Biochemist: What surface does this antibody Fv cover on our target, a DUF4183 domain-containing protein from Bacillales?

Target sequence: MALKIMKLAVFATTNVTANPVVSTFFYENAAQVVGAGTITIPVESFWTDTGANASTLPALTTNNSFFNVFINGIQQMGNLLAYTPGDTGTGQLVVTVPEGSTVEAGVPIVLSVTNYTPAAATDILT

Starting Fv: VH: EVQLVESGGGLVQPGGSLRLSCAASGYTFSGYGTNWVRQAPGKGLEWVGDITPGNDKTNYNQNFKDRFTISRDKSKNTAYLQMNSLRAEDTAVYYCARGFPKGRGGIIIDYWGQGTLVTVSS VL: DIQMTQSPSSLSASVGDRVTITCRASESISDDGRNYLNWFQQKPGKAPKLLIYSADRLQSGVPSRFSGSGSGTDFTLTISSLQPEDFATYYCHQSYDTVSAFGQGTKVEIK

Here is the predicted structure of the unmutated complex.
């Protein structure tokens, strides 16, 4: 009599949620910067999307985050950007202005930070 | 804790020169501007000038821009005020103060050092 | 340059009094609904301390009896109920121009 291995029938359904949190920060460039140069924006210098004063640049969730920077509505290449999360005194955005470029005083700079906290709930039926 | 500590004050003769230092700690120095503000004995506050973050652009009260120069060394977290051609009326307590830009124009000053006394007399 | 004029230059008041200090700019220091006027407190022998920025925003750690108002060229600092620790000199400051300026100060003394 040969040994028989019994296979278990398993059903799984998984509900996945992405759970995005978007934080948007607004700055008005204080002075003309002619490249090559930089624009350094501490968190205190930003307004939030509700018009309140910003106090924290959020940490970037590992492998589940991104940020974008727009100058006068134009998205900036990531290699021109340095994002430092943190509270007042620490959090900042640095934008590199390459040679041949100019950012005028009064130009809006928008920073959008997206963090995800994905969740999955799996139901197993046997 | 945000801290600014001025040093380099003292007695100097008219026509002389003096360099003040402002040592900063407790914040990302490169991301904030540094202001210099003076106060003559028994008088009010007088803005001397600042150095803005990012491009290190300097701005001066026009009464000083020929004689005073603001600079900083980001590697030492230190700002400087170079004062030349000093006069008796330059006798004052000199403060350094941290600031950040908000909208167009100038810098909002939020933290001050304790000041250093400069006396210009014969 | 934008000149800042405070009124009065000094006042005497008792603990519990409501105190009002005014600041006038030589030209508008408001833009897009933002006010570039800040208030500082200085006690004798001490460095100034920020009380209010953007005309009406209270700095962290500042008691709620302090308030600010105004727009354009005319601004007001109000202390709703004066306390013993509030006897000091108060300065307004414009941050509208890259060349900023302080008012001449208002000394608040004990009556």
């Amino acid at each position: 009599m040969a040994l028989k291995i019994m296979k278990l029938a398993v059903f799984a359904t998984t509900n996945v949620t992405a759970n995005p949190v978007v934080s948007t920060f607004f700055y008005e460039n204080a002075a003309q910067v002619v490249g090559a140069g930089t624009i350094t924006i501490p968190v205190e210098s930003f307004w939030t999307d509700t018009g309140a004063n910003a106090s924290t640049l959020p940490a970037l969730t590992t492998n589940n985050s991104f940020f974008n920077v727009f100058i006068n509505g134009i998205q900036q290449m990531g290699n021109l950007l340095a994002y430092t999360p943190g509270d007042t005194g620490t959090g900042q955005l640095v934008v590199t202005v390459p040679e041949g470029s100019t950012v005028e005083a009064g130009v809006p700079i928008v920073l959008s930070v997206t963090n995800y906290t994905p969740a999955a709930a799996t139901d197993i039926l046997t | 804790e945000v801290q600014l500590v001025e040093s380099g004050g003292g007695l100097v003769q008219p026509g002389g020169s003096l360099r003040l230092s402002c040592a900063a700690s407790g914040y990302t120095f490169s991301g904030y501007g540094t202001n210099w503000v003076r106060q003559a004995p028994g008088k009010g506050l007088e803005w001397v000038g600042d150095i803005t973050p990012g491009n290190d652009k300097t701005n001066y009260n026009q009464n000083f821009k020929d004689r005073f120069t603001i600079s900083r060394d980001k590697s030492k977290n230190t700002a400087y005020l170079q004062m030349n051609s000093l006069r008796a009326e330059d006798t004052a307590v000199y403060y350094c103060a941290r600031g950040f830009p908000k909208g167009r124009g100038g810098i909002i000053i939020d933290y001050w050092g304790q000041g250093t006394l400069v006396t210009v007399s014969s | 340059d934008i000149q800042m004029t405070q009124s009065p230059s000094s006042l005497s008041a008792s603990v519990g009094d409501r105190v009002t200090i005014t600041c006038r700019a030589s030209e508008s220091i408001s833009d897009d609904g933002r006010n570039y006027l800040n208030w500082f407190q200085q006690k004798p022998g001490k460095a100034p301390k920020l009380l209010i920025y953007s005309a009406d925003r209270l700095q962290s750690g500042v008691p709620s009896r302090f308030s600010g108002s105004g727009s354009g060229t005319d601004f007001t600092l109000t202390i709703s109920s004066l306390q013993p620790e509030d006897f000091a000199t108060y300065y307004c400051h414009q941050s509208y121009d890259t060349v900023s300026a302080f008012g001449q100060g208002t000394k608040v003394e004990i009556k």

Structural biologist: It covers several strands, their neighbouring loops and a short helical turn. Numbering sequentially along each chain, heavy CDR-H1 lies against target Pro42, Glu44 and Gly89, while CDR-H2 touches target Thr38. CDR-H3 reaches across target Glu44 to Trp47, and the light chain meets target Trp47 and Asn53. Every structure and binding outcome here is a prediction from a modelled interface, not a measurement.

Biochemist: A colleague thinks heavy G54D binds more poorly than the starting design, our first reference. Is that so?

Structural biologist: No, it is predicted to bind more strongly. In CDR-H2, the backbone of Gly54 hydrogen-bonds to target Thr38. Aspartate instead bonds to the backbone of target Thr40, and heavy Pro53 now rests against that threonine too. The loop probably sits better along this strand. This candidate becomes the reference.

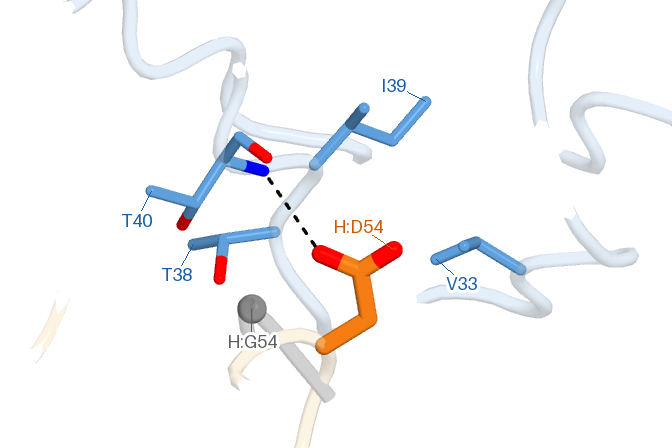
Heavy G54D near target Thr38, Ile39 and Thr40, with the old side chain gray, the new one orange and target residues blue. Dashes in these pictures mark polar contacts in a single prediction; the discussion ignores those that don't recur across predictions.

Biochemist: Does heavy G31L hold the target more tightly?

Structural biologist: Seemingly not; its predicted grip loosens sharply. Gly31 in CDR-H1 only grazes target Thr40, Pro42 and Gln92. Leucine presses against Thr40 and Gln92, but both recently gained CDR-H2 contacts disappear, as does light Tyr53's hydrogen bond to target Asn53. The added bulk may push the Fv out of position.

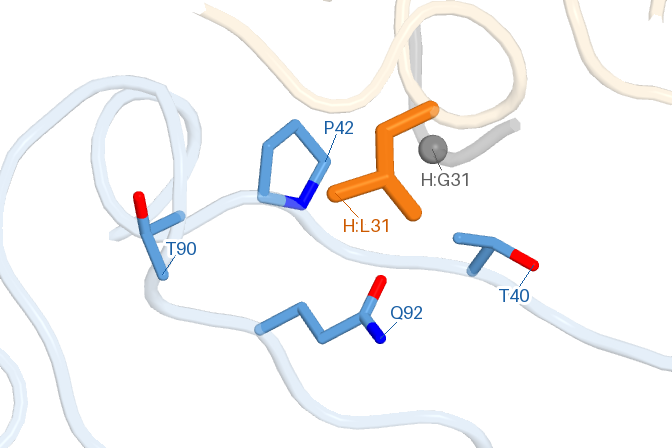
Heavy G31L beside target Thr40, Pro42 and Gln92.

Biochemist: What is the net effect of heavy P53E with light R57P?

Structural biologist: A predicted gain in binding. Heavy Glu53 lies against target Thr40, as the proline does. In CDR-L2, light Arg57 brushes target Gly51, Ala52 and Asn53, whereas proline makes no lasting contact. These contacts don't explain the gain, and neither mutation can be credited alone. Both enter the reference.

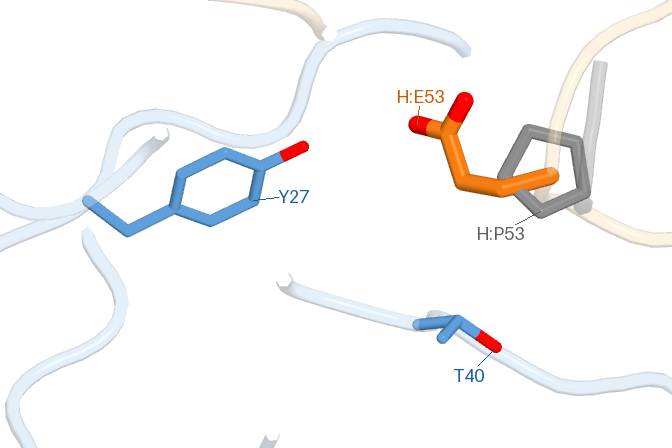
Heavy P53E near target Tyr27 and Thr40.

Biochemist: Is light R34L a tighter or looser binder than that reference?

Structural biologist: Looser, in the prediction. Arg34 in CDR-L1 forms a salt bridge with target Glu28 and leans on target Trp47. Leucine keeps the tryptophan contact but has no charge to offer. New CDR-H3 contacts with target Ala30 and Gly106 apparently cannot make up for the bridge, so the arginine stays.

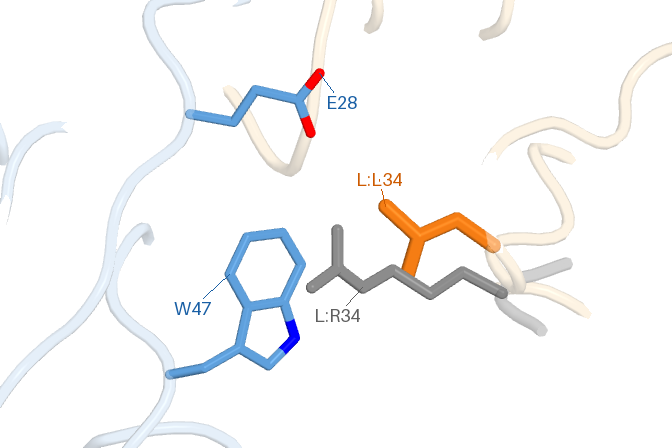
Light R34L beside target Glu28 and Trp47.

Biochemist: Does heavy Y32Q make a better binder?

Structural biologist: No, the prediction is much worse. Tyr32 in CDR-H1 nestles against target Pro42, Glu44 and Gly89, hydrogen-bonding to Glu44 and the Gly89 backbone. Glutamine retains only the Pro42 contact, and heavy Asp54 loses its bond to target Thr40. Polarity alone seems a poor substitute for a rigid ring carrying a hydroxyl.

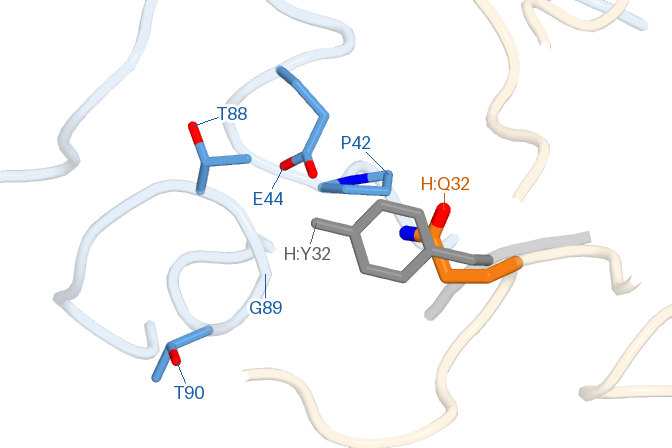
Heavy Y32Q among target Pro42, Glu44 and Gly89.

Biochemist: My colleague expects heavy Y27T to bind more poorly than the reference. Do you agree?

Structural biologist: Yes, modelled binding is far weaker. This CDR-H1 tyrosine rests on target Gly89, which threonine hardly reaches. Heavy Thr28 also loses a hydrogen bond to that glycine, heavy Tyr32 stops packing against it, and heavy Glu53 leaves target Thr40. The ring probably supports its neighbours as well as covering the exposed target backbone.

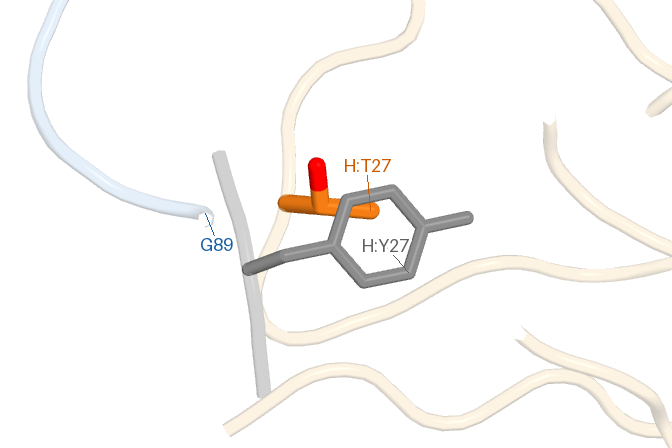
Heavy Y27T beside target Gly89.

Biochemist: Does heavy Y32W grip more tightly?

Structural biologist: Seemingly not; the predicted grip is far looser. No reliable binding arrangement emerges, so I cannot describe the new contacts. Tryptophan is bulkier than tyrosine and lacks its hydroxyl, so it may neither fit between target Pro42, Glu44 and Gly89 nor reproduce the hydrogen bonds.

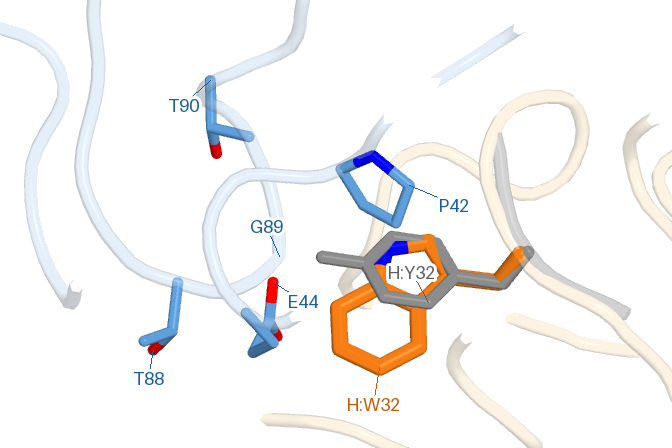
Heavy Y32W laid onto the reference pose, near target Pro42, Glu44 and Gly89.

Biochemist: What does heavy K102P do to binding overall?

Structural biologist: It brings a large predicted loss. Lys102 in CDR-H3 hydrogen-bonds to target Asn53 and the backbones of target Glu44 and Phe46, while lying along target Ser45 and Trp47. The proline candidate cannot be placed with confidence. Proline has neither lysine's reach nor its hydrogen-bond donors, and it may also distort the loop.

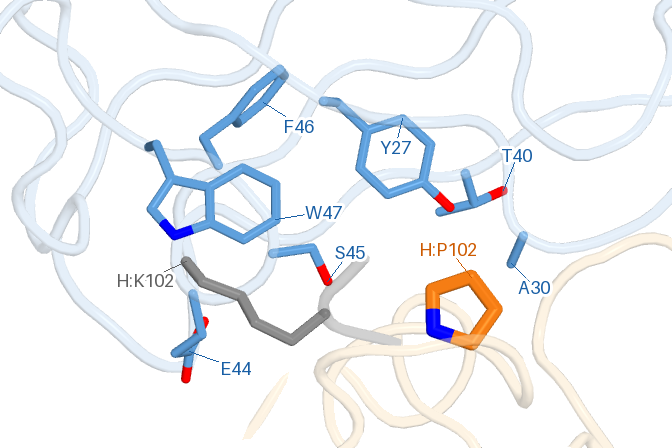
Heavy K102P laid onto the reference pose, near target Glu44, Ser45, Phe46 and Trp47.

Biochemist: Is light S100G tighter or looser?

Structural biologist: Tighter, as modelled. Neither serine nor glycine at this CDR-L3 position touches the target consistently, so direct contacts offer no explanation. Extra backbone freedom might help the loops settle, but that is conjecture. The reference now includes this mutation.

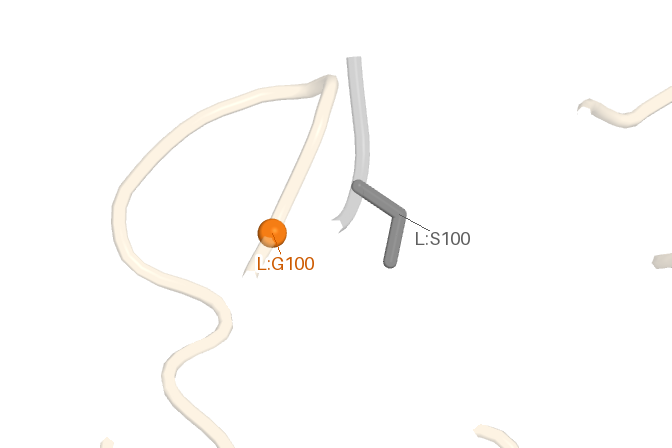
Light S100G, with no target residue close enough to be drawn.

Biochemist: Does heavy Y32W/F100D improve the binder?

Structural biologist: No, predicted binding is much worse, and the Fv finds no dependable position. In the reference, Tyr32 bonds to target Glu44 and Gly89, while Phe100 in CDR-H3 covers target Glu44 and Ser45. Aspartate could be repelled by that glutamate, but Y32W alone already gives a large loss, so the effect of F100D is unresolved.

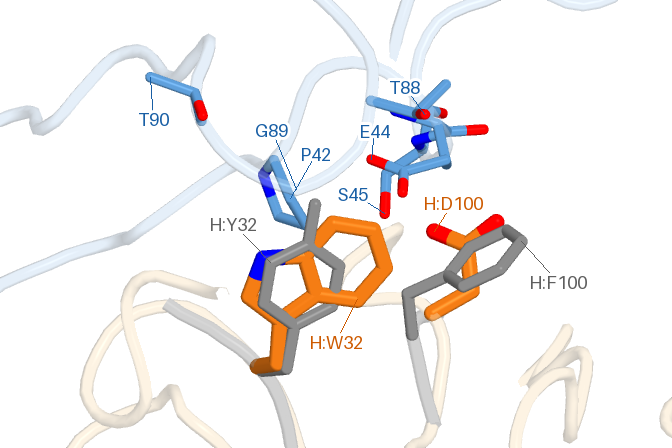
Heavy Y32W/F100D laid onto the reference pose, near target Pro42, Glu44, Ser45 and Gly89.

Biochemist: Is my colleague right that heavy E53H binds more poorly?

Structural biologist: Yes, by a wide margin in the prediction. Histidine keeps glutamate's packing against target Thr40 and adds a hydrogen bond to its backbone, but heavy Asn55 loses its bond to the backbone of target Thr38. The ring may shift CDR-H2 along the strand, though this exchange hardly explains so large a drop. We keep glutamate.

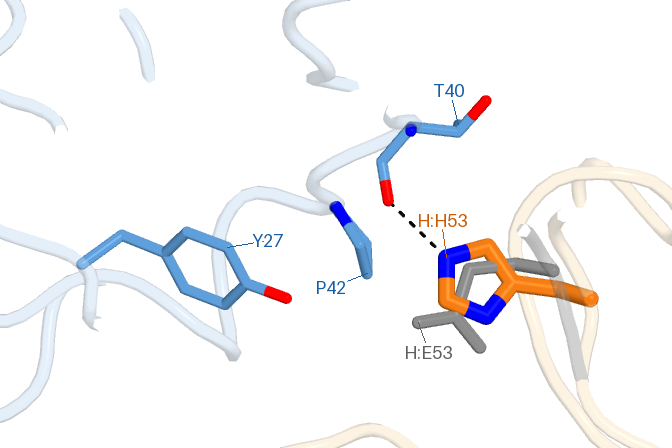
Heavy E53H near target Tyr27, Thr40 and Pro42.

Biochemist: Does heavy Y27S with light Y53F hold on more firmly?

Structural biologist: Apparently not; the modelled hold weakens greatly. Heavy Ser27 loses touch with target Gly89, along with both of heavy Thr28's hydrogen bonds and heavy Tyr32's packing there, although heavy Asp54 gains a bond to target Thr40. In the light framework, Phe53 still rests on target Asn53 but lacks the hydroxyl to bond with it. The pattern resembles heavy Y27T, but the two mutations' shares cannot be separated.

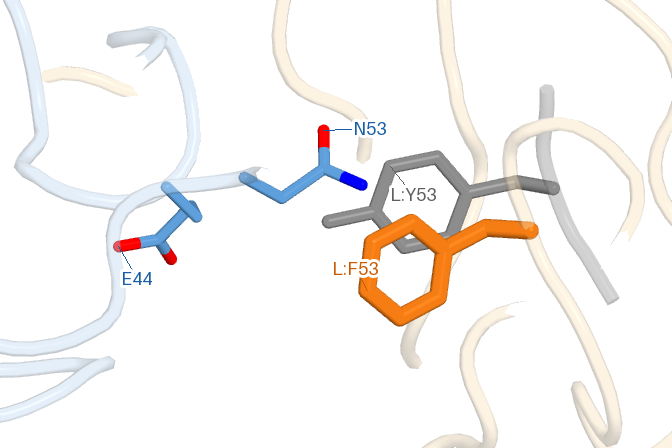
Light Y53F near target Glu44 and Asn53.

Biochemist: What is the net effect of heavy G103R with light R34Q?

Structural biologist: A large computed loss. Heavy Gly103 in CDR-H3 only skims target Glu28 and Trp47. Arginine there takes over the Glu28 salt bridge and Trp47 packing, while light Gln34 loses both. Meanwhile heavy Asp54 leaves target Ile39, and heavy Arg104 loses its backbone bond to target Glu28. The same contacts made from another loop may strain the fit, though neither mutation can be blamed alone.

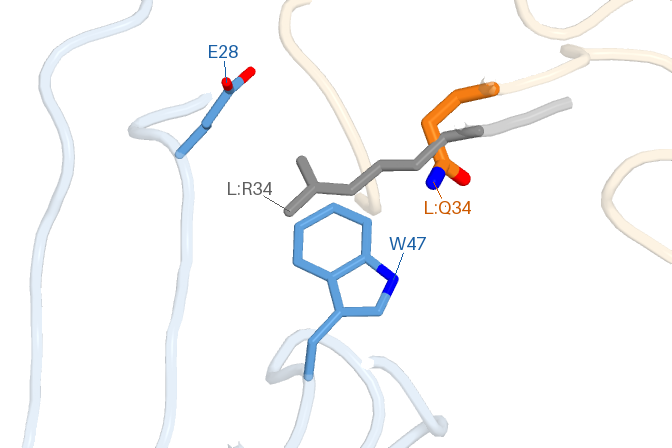
Light R34Q beside target Glu28 and Trp47.

Biochemist: Is heavy G31S/G103I tighter or looser than the reference?

Structural biologist: It is predicted to be far looser, with no trustworthy model of the complex. Both glycines sit just at the target's surface, Gly31 by target Thr40, Pro42 and Gln92, and Gly103 by target Glu28 and Trp47. Side chains could crowd those gaps or restrict the loops, but which mutation matters more is unknown.

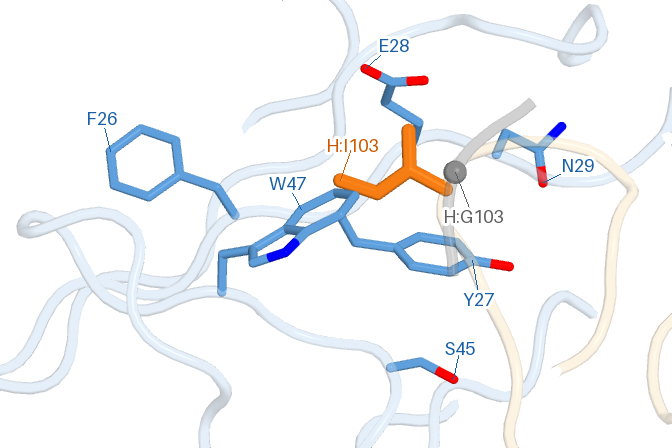
Heavy G103I laid onto the reference pose, near target Glu28, Ser45 and Trp47.

Biochemist: Does heavy Y32L give a better binder?

Structural biologist: No, a much worse one by prediction. Like glutamine, leucine keeps only the target Pro42 contact, giving up tyrosine's packing and hydrogen bonds at target Glu44 and Gly89. Heavy Thr28 and Asn55 also lose their bonds to the target backbone. With polar, aliphatic and larger aromatic replacements all faring badly, the site seems to need tyrosine's shape and hydroxyl together.

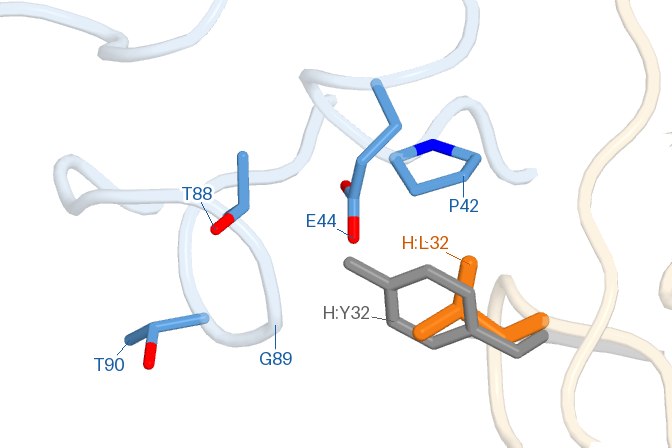
Heavy Y32L among target Pro42, Glu44 and Gly89.

Biochemist: Which design comes out best overall?

Structural biologist: The one carrying heavy P53E/G54D and light R57P/S100G. It has a confidently modelled interface and is predicted to bind far better than the start.

Final Fv: VH: EVQLVESGGGLVQPGGSLRLSCAASGYTFSGYGTNWVRQAPGKGLEWVGDITEDNDKTNYNQNFKDRFTISRDKSKNTAYLQMNSLRAEDTAVYYCARGFPKGRGGIIIDYWGQGTLVTVSS VL: DIQMTQSPSSLSASVGDRVTITCRASESISDDGRNYLNWFQQKPGKAPKLLIYSADPLQSGVPSRFSGSGSGTDFTLTISSLQPEDFATYYCHQSYDTVGAFGQGTKVEIK

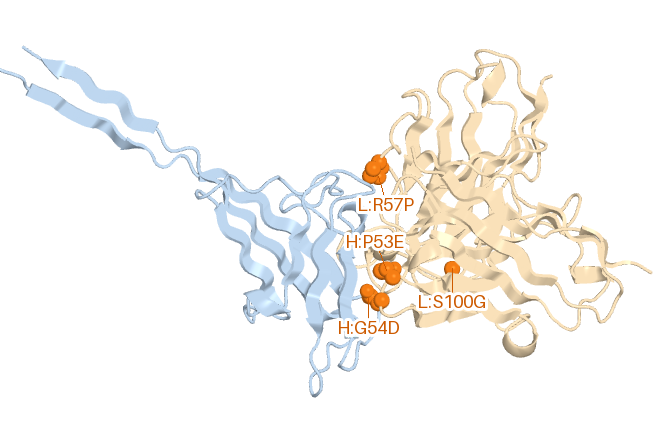
The whole final complex, with the target pale blue, the binder pale orange and side chains that differ from the start as orange spheres.

Biochemist: So what does this target want from a binder?

Structural biologist: The predictions favor tyrosines at heavy 27 and 32, with heavy Thr28 bonding to the backbone of target Gly89. They favor a long hydrogen-bond donor, lysine, at heavy 102 beside target Glu44 to Trp47, and arginine at light 34 to meet target Glu28 and Trp47. Heavy Arg98 pairs with target Glu44 throughout, though it is never varied. Along target Thr38 to Thr40, they prefer heavy Asp54 to glycine and heavy Glu53 to histidine. Light Gly100 helps for reasons the contacts don't reveal.

They argue against replacing either heavy CDR-H1 tyrosine, adding bulk at heavy 31, putting proline at heavy 102 or removing the charge at light 34. Heavy Gly103 is safest left alone, though it changes only alongside other mutations. Above all, they favor preserving the existing hydrogen-bond network, since several candidates that gain one contact lose others elsewhere.